The target was a SPOR domain-containing protein from a Schekmanbacteria bacterium, and the sequence used may be only one domain of it. The binder was a nanobody (VHH), numbered here sequentially along its chain rather than by an antibody scheme. All structures and binding effects below were computed, and none was measured.

Target: MKYTVEAGFFKNEKFAKSQMEMLIRKGFDARVDKIKENRKWFFSVRIGSFESEKDAVEILEKLRIDVRLKGKIVKI

Starting design: EVQLVESGGGLVQAGGSLRLSCVASGILSINAVLAWYRQPPGNERDWVATIRKEDTEYADSVKGRFTVSRDNAKNTLYLQMNSLEPEDTATYYCWDIPDDIWGQGTLVTVSS

The two are predicted to dock like this:
Amino acid sequence: MKYTVEAGFFKNEKFAKSQMEMLIRKGFDARVDKIKENRKWFFSVRIGSFESEKDAVEILEKLRIDVRLKGKIVKI
Amino acid sequence: EVQLVESGGGLVQAGGSLRLSCVASGILSINAVLAWYRQPPGNERDWVATIRKEDTEYADSVKGRFTVSRDNAKNTLYLQMNSLEPEDTATYYCWDIPDDIWGQGTLVTVSS
Repeated sequence: MKYTVEAGFFKNEKFAKSQMEMLIRKGFDARVDKIKENRKWFFSVRIGSFESEKDAVEILEKLRIDVRLKGKIVKI
Repeated sequence: EVQLVESGGGLVQAGGSLRLSCVASGILSINAVLAWYRQPPGNERDWVATIRKEDTEYADSVKGRFTVSRDNAKNTLYLQMNSLEPEDTATYYCWDIPDDIWGQGTLVTVSS
């Protein structure tokens, strides 16, 4: 079971990519994943892939401190 | 170096309206991606709306009640808030996503 940090969740791909690019410039391992939810497509800005929830929590805290962005942990 | 300053917050009765402003002190790109977030008391920042040019997106909780807009001539981002509810009470922040620049926030309190 793996974990990731979701920094943003958008219907508009350009919004997600803009956030992803900013996060990459700040040193985060960010990507945009296309997610289907309630028969609609969304774009999730995600950071890393971790075997433990503890490692994901560390990234979540770094996101809050460095970017002041809430984020959440998502199972993948 | 861009700085963002929010204003327009205050105390309003449920059902009322407010318009928030976010003024940029530098020149924003026409391709800038700007957003409104809000932080309810004792909670973390939640997404409200995002705008790039004419493209907008809203959180489900505010859709139909809030409108984000931009006046490029004034370097200003607006959030028109209608049909306000007590759960809309929060400090509202604007964010320049590409540059990772936040404003200082403006408090909106919605009373019953």

The starting design sat against the target with both its CDR loops and its framework. Binder Val33, Thr50, Arg52, Asp55 and Glu57 gathered around Phe15, on a target helix, and Glu57 also reached the preceding strand and loop. CDR3 lay farther along the helix, contacting target Gln19, Met22, Arg25 and Lys26. Framework residues met the target stretch from Val67 to Lys70, where binder Asp46 formed a salt bridge with Lys70. Each mutant was built on the best design so far, called the working design, and compared with it.

## Mutant 1: Val33Phe+Thr50Ser

The binder bearing Val33Phe+Thr50Ser was predicted to bind less well than the starting design. Val33 in CDR1 had packed against target Phe15 and Ser18, and Thr50 in CDR2 against Phe15. The mutant had no reliable pose, so its contacts could not be read. Added bulk at 33 or the lost methyl group at 50 might have spoiled the fit around Phe15, but this pair did not separate the two.

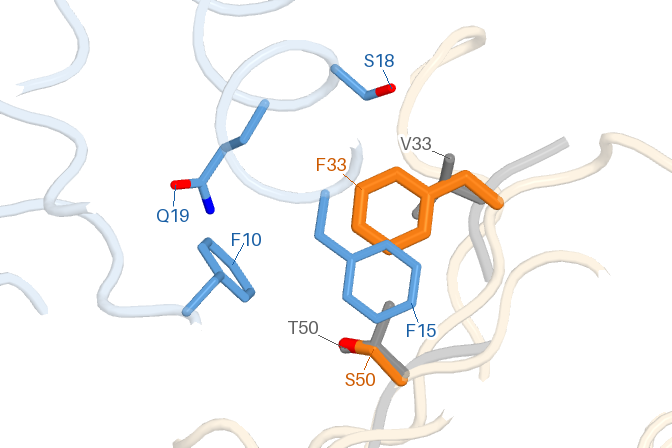
Val33Phe+Thr50Ser near target Phe10, Phe15, Ser18 and Gln19, with old side chains in gray, new ones in orange and target residues in blue. Each close-up shows one of several predicted models, with close polar atoms joined by dashes; the discussion ignores those that don't recur across predictions.

## Mutant 2: Asp100Met

Asp100Met was flagged for a predicted loss of affinity. Asp100 in CDR3 had rested against target Met22 and Lys26 and formed a salt bridge with the lysine. Methionine is longer and uncharged, so it could not keep that bridge. This may have contributed, although the model could not place the mutant with confidence.

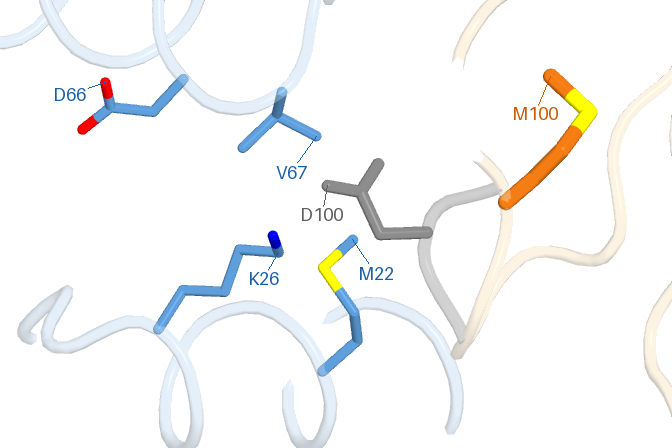
Asp100Met laid onto the earlier design's pose, with target Met22, Lys26, Asp66 and Val67.

## Mutant 3: Val33Pro+Asp55Tyr

The computed consequence of Val33Pro+Asp55Tyr for complex formation was a loss. Binder Val33 and Asp55, the latter in CDR2, had both touched target Phe15. Proline restricts the backbone and lacks an amide hydrogen, while tyrosine replaces a small acid with a large ring. Either could have disturbed the site, and no dependable pose emerged to suggest which.

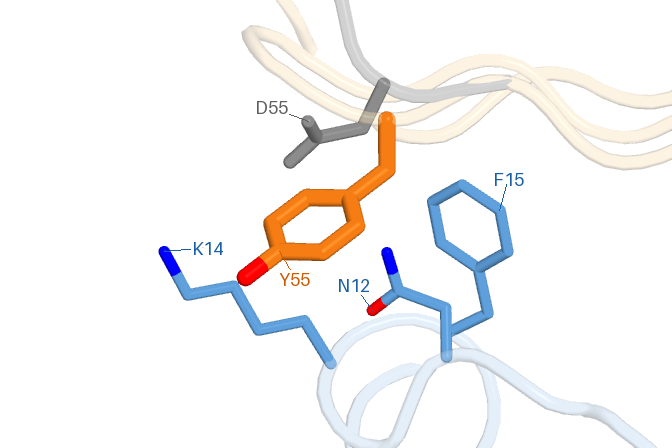
Asp55Tyr laid onto the earlier design's pose, with target Asn12, Lys14 and Phe15.

## Mutant 4: Glu57Tyr

For this binder, Glu57Tyr was predicted to hinder binding severely. Glu57 in CDR2 had packed against target Phe10, Lys11 and Phe15 and hydrogen-bonded to the backbone of Lys11 and Asn12. A carboxylate is well suited to accepting bonds from neighboring backbone amides, and tyrosine probably could not reproduce that arrangement. The mutant's own position on the target was uncertain.

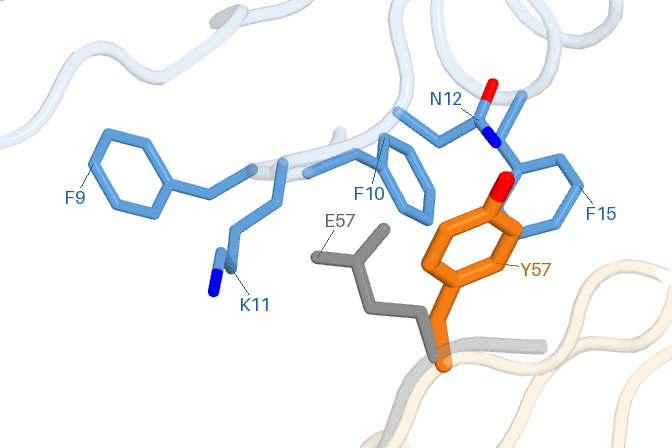
Glu57Tyr laid onto the earlier design's pose, with target Phe9, Phe10, Lys11, Asn12 and Phe15.

## Mutant 5: Asp100Ser

The Asp100Ser mutant was modelled as affinity-lowering, again without a trustworthy pose. Like methionine, serine removed the charge that had paired with target Lys26. Since a long and a short replacement both fared worse, the salt bridge appeared useful in the starting design, which remained the working design.

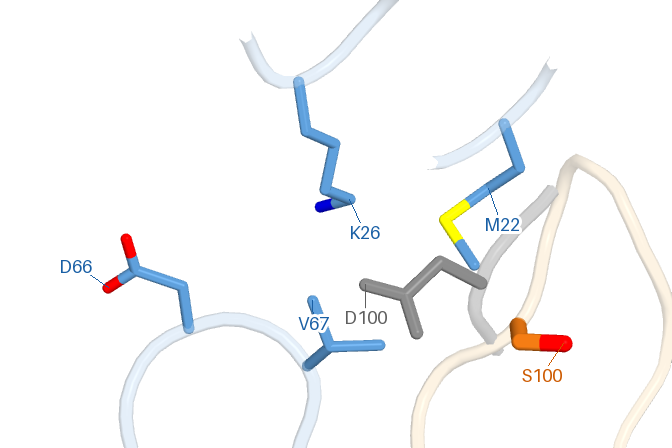
Asp100Ser laid onto the earlier design's pose, with target Met22, Lys26, Asp66 and Val67.

## Mutant 6: Pro98Asn

Pro98Asn improved predicted binding to the target. Pro98 in CDR3 had hydrogen-bonded to target Arg25 through its backbone. Asparagine kept that bond and added one to target Ser18, a suitable partner for a small polar amide. The new bond, or greater freedom in the loop once proline was gone, may explain the gain. The mutation was carried forward.

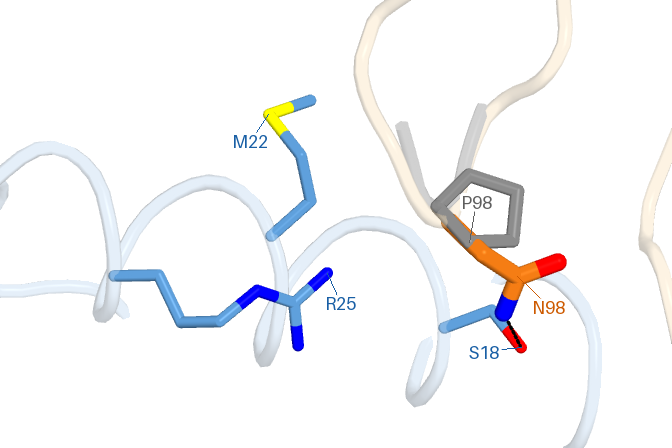
Pro98Asn with target Ser18, Met22 and Arg25.

## Mutant 7: Asp99His

The binder bearing Asp99His was expected to bind about as well as the working design. Asp99 in CDR3 only grazed target Arg25, and histidine did the same. Removing the negative charge made little difference, which suggested that it had not been doing much for the interface. Asp99 was retained.

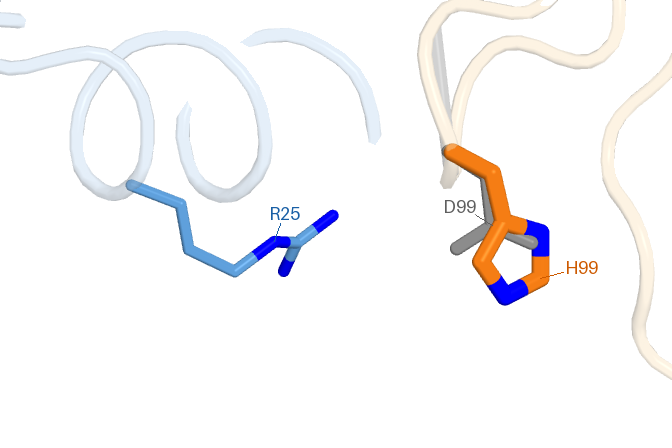
Asp99His with target Arg25.

## Mutant 8: Glu57Ser

Glu57Ser was flagged for a large predicted loss of affinity and gave no reliable pose. Serine is polar, but it was probably too short to reach the backbone of target Lys11 and Asn12 or to cover Phe10 and Phe15 as glutamate had. The earlier loss with tyrosine was therefore unlikely to reflect excess bulk alone.

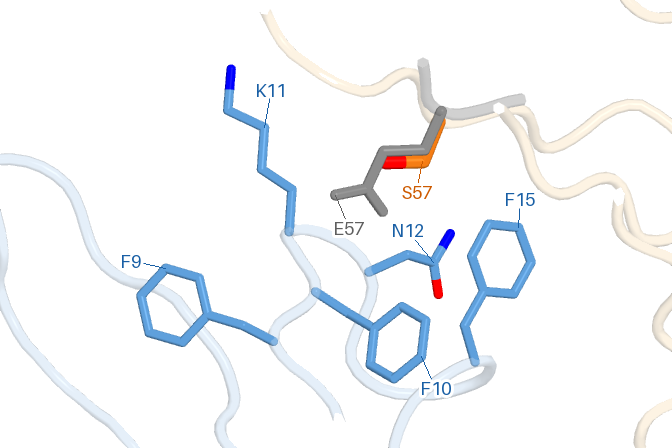
Glu57Ser with target Phe9, Phe10, Lys11, Asn12 and Phe15.

## Mutant 9: Glu57Ile

The computed effect of Glu57Ile on complex formation was a large loss, and the mutant could not be placed with confidence. Isoleucine offered a hydrophobic surface to target Phe10 and Phe15, but its side chain cannot form hydrogen bonds. Aromatic, small polar and aliphatic replacements had all fared far worse, pointing to a need for glutamate's combination of reach and carboxylate.

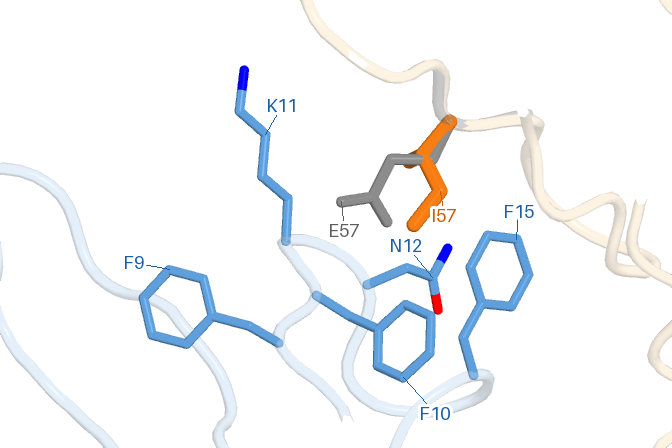
Glu57Ile laid onto the earlier design's pose, with target Phe9, Phe10, Lys11, Asn12 and Phe15.

## Mutant 10: Arg52Gly+Trp95Phe

Arg52Gly+Trp95Phe was predicted to help binding. Arg52 in CDR2 had packed against target Lys14 and Phe15, placing its positive charge close to the lysine's. Glycine removed that pairing and only brushed Phe15. In CDR3, Trp95 had packed against target Met22, Val67 and Leu69, whereas the smaller phenylalanine touched Met22 and Leu69 lightly. Binder Trp102, in the framework, gained contact with Leu69.

Relief of charge repulsion and repacking around Leu69 were both plausible causes, and neither mutation was tested alone. Both joined Pro98Asn in the working design.

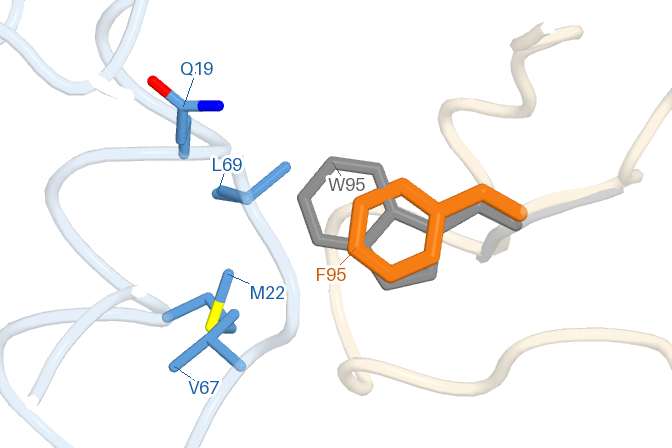
Trp95Phe with target Gln19, Met22, Val67 and Leu69.

## Mutant 11: Asp100Ser

Made on the updated working design, Asp100Ser was modelled as affinity-enhancing. Asp100 had contacted target Met22, Lys26 and Val67 and still formed its salt bridge, while serine touched only Met22. These contacts did not explain the gain. The same mutation had lowered predicted affinity in the starting design, so its effect evidently depended on the intervening changes at 52, 95 and 98, perhaps through a shift in how CDR3 sat. Ser100 was carried forward.

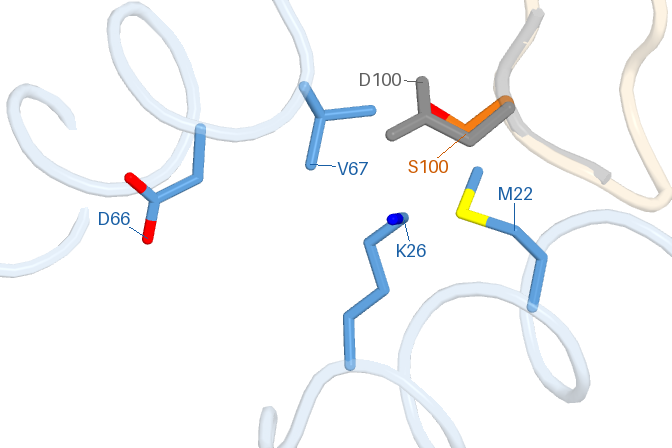
Asp100Ser with target Met22, Lys26, Asp66 and Val67.

## Mutant 12: Gly52Phe

Gly52Phe impaired predicted binding. Where glycine had scarcely reached target Phe15, the new ring packed against Lys14 and Phe15, and binder Trp47 gained contact with target Phe10. However, binder Asp55 lost both its hydrogen bond to target Asn12 and its packing on Phe15. A large side chain at 52, even an uncharged one, seemed to displace a useful neighbor. Gly52 was retained.

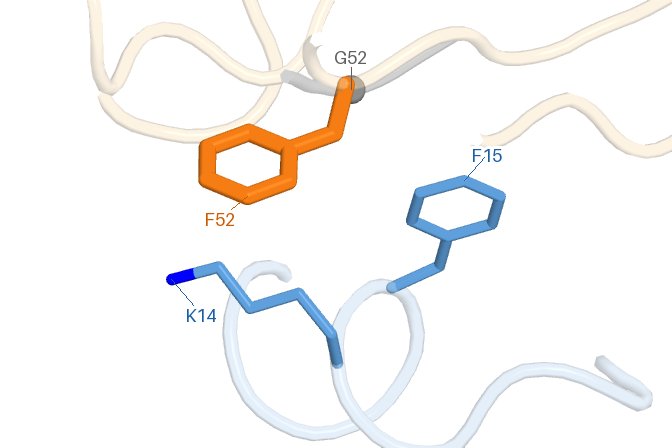
Gly52Phe with target Lys14 and Phe15.

## Mutant 13: Ser100Gln

The binder bearing Ser100Gln was predicted to bind far less well than the working design. Serine had touched only target Met22. Glutamine extended to Lys26 and Val67 as well, hydrogen-bonding to the lysine and to the valine's backbone. The richer contacts did not account for the loss, though fitting a longer side chain here may have strained the rest of the interface.

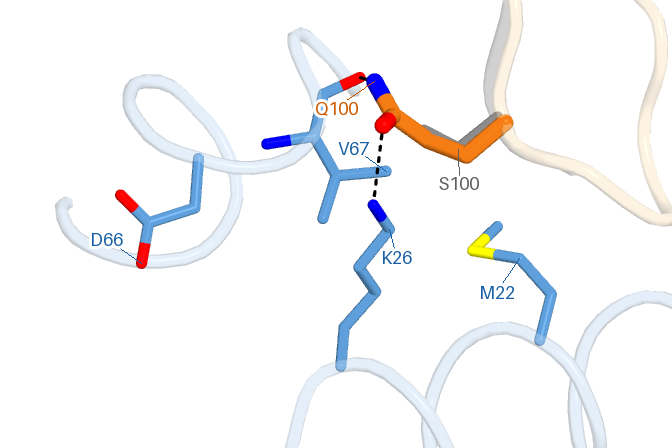
Ser100Gln with target Met22, Lys26, Asp66 and Val67.

## Mutant 14: Asp99Glu

Asp99Glu was flagged as making little difference to predicted affinity. Asp99 had lain at the fringe of target Met22 and Arg25, and the longer glutamate made no persistent contact with the target. Together with the histidine result, this marked position 99 as peripheral. The working design was unchanged.

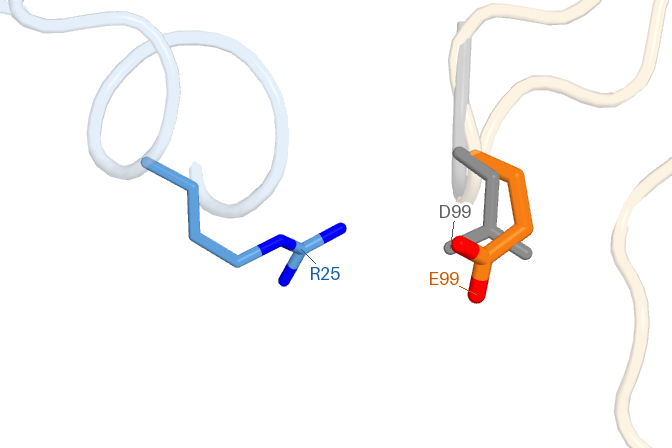
Asp99Glu with target Arg25.

## Mutant 15: Ser100Thr

The computed consequence of Ser100Thr was weaker binding. Threonine kept the hydroxyl and the contact with target Met22, added a methyl group and also packed against Lys26. In this background, aspartate, glutamine and threonine all reached Lys26 and all fared worse than serine, which suggested that a very small side chain fitted best. Ser100 was retained.

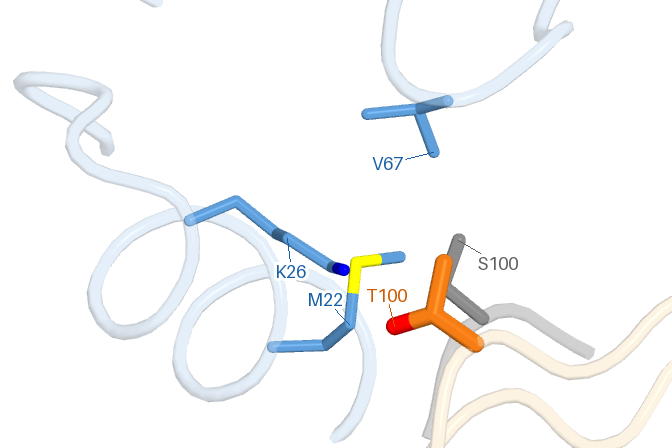
Ser100Thr with target Met22, Lys26 and Val67.

## Mutant 16: Val33Phe

On its own, Val33Phe was predicted to hinder binding greatly. Phenylalanine kept valine's contacts with target Phe15 and Ser18 and added Lys14. Binder Trp47 gained contact with target Phe10, and binder Asn98 regained a bond to Ser18 that had lapsed in the working design. These additions did not explain the loss, but the ring may have been too large for the binder to sit well against the helix. The result was consistent with the first mutant, and Val33 was retained.

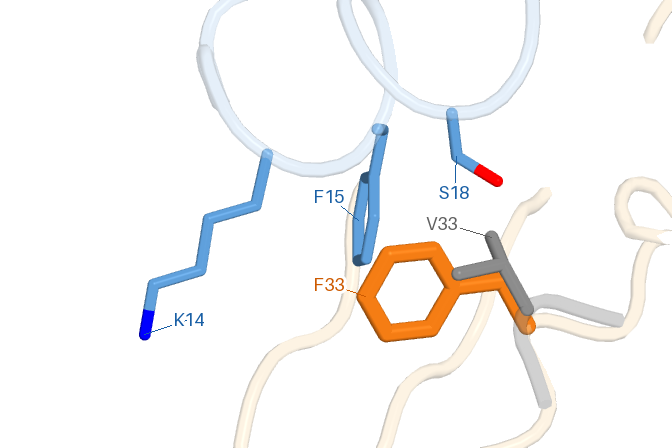
Val33Phe with target Lys14, Phe15 and Ser18.

## The final design

The best design overall was mutant 11, carrying Arg52Gly+Trp95Phe+Pro98Asn+Asp100Ser. It was predicted to bind far better than the starting design, although its modelled interface was only moderately confident.

Final design: EVQLVESGGGLVQAGGSLRLSCVASGILSINAVLAWYRQPPGNERDWVATIGKEDTEYADSVKGRFTVSRDNAKNTLYLQMNSLEPEDTATYYCFDINDSIWGQGTLVTVSS

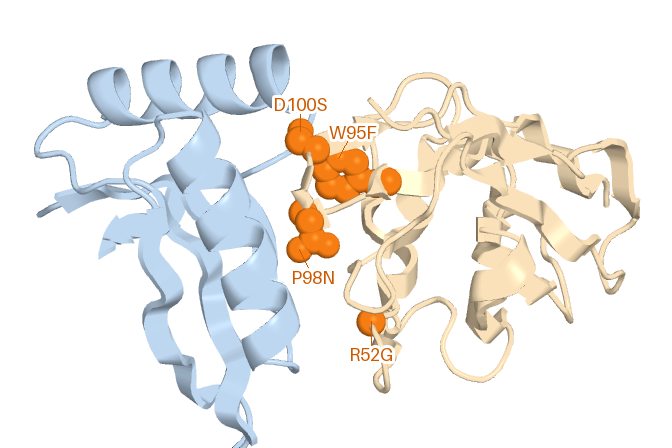
The whole final complex, with the target in pale blue, the binder in pale orange and side chains that differ from the start as orange spheres.

## What the target wanted from a binder

Above all, the predictions favored glutamate at binder position 57, bonded to the backbone of target Lys11 and Asn12 and lying against Phe10 and Phe15. Around Phe15 they favored compact side chains: Val33, Thr50 and Asp55, with glycine at 52 apparently leaving room for Asp55 to bond to Asn12. In CDR3 they favored Asn98, which kept the backbone bond to target Arg25, and Ser100 against Met22, though serine helped only once the other mutations were present. Position 99 tolerated both replacements tried.

Target Leu69 was covered by the binder's aromatic Tyr37, Phe95 and Trp102, while binder Glu44 and Asp46 formed salt bridges with target Arg64 and Lys70. Of these binder positions only 95 was varied, and only in a pair, so their individual value remained untested.

The predictions argued against replacing Glu57, placing a large ring at 33 or 52, or enlarging Ser100 in the final background. A positive charge beside target Lys14 was possibly unfavorable too. Added contacts were a poor guide on this surface, since several mutants that touched more of the target were predicted to bind less well.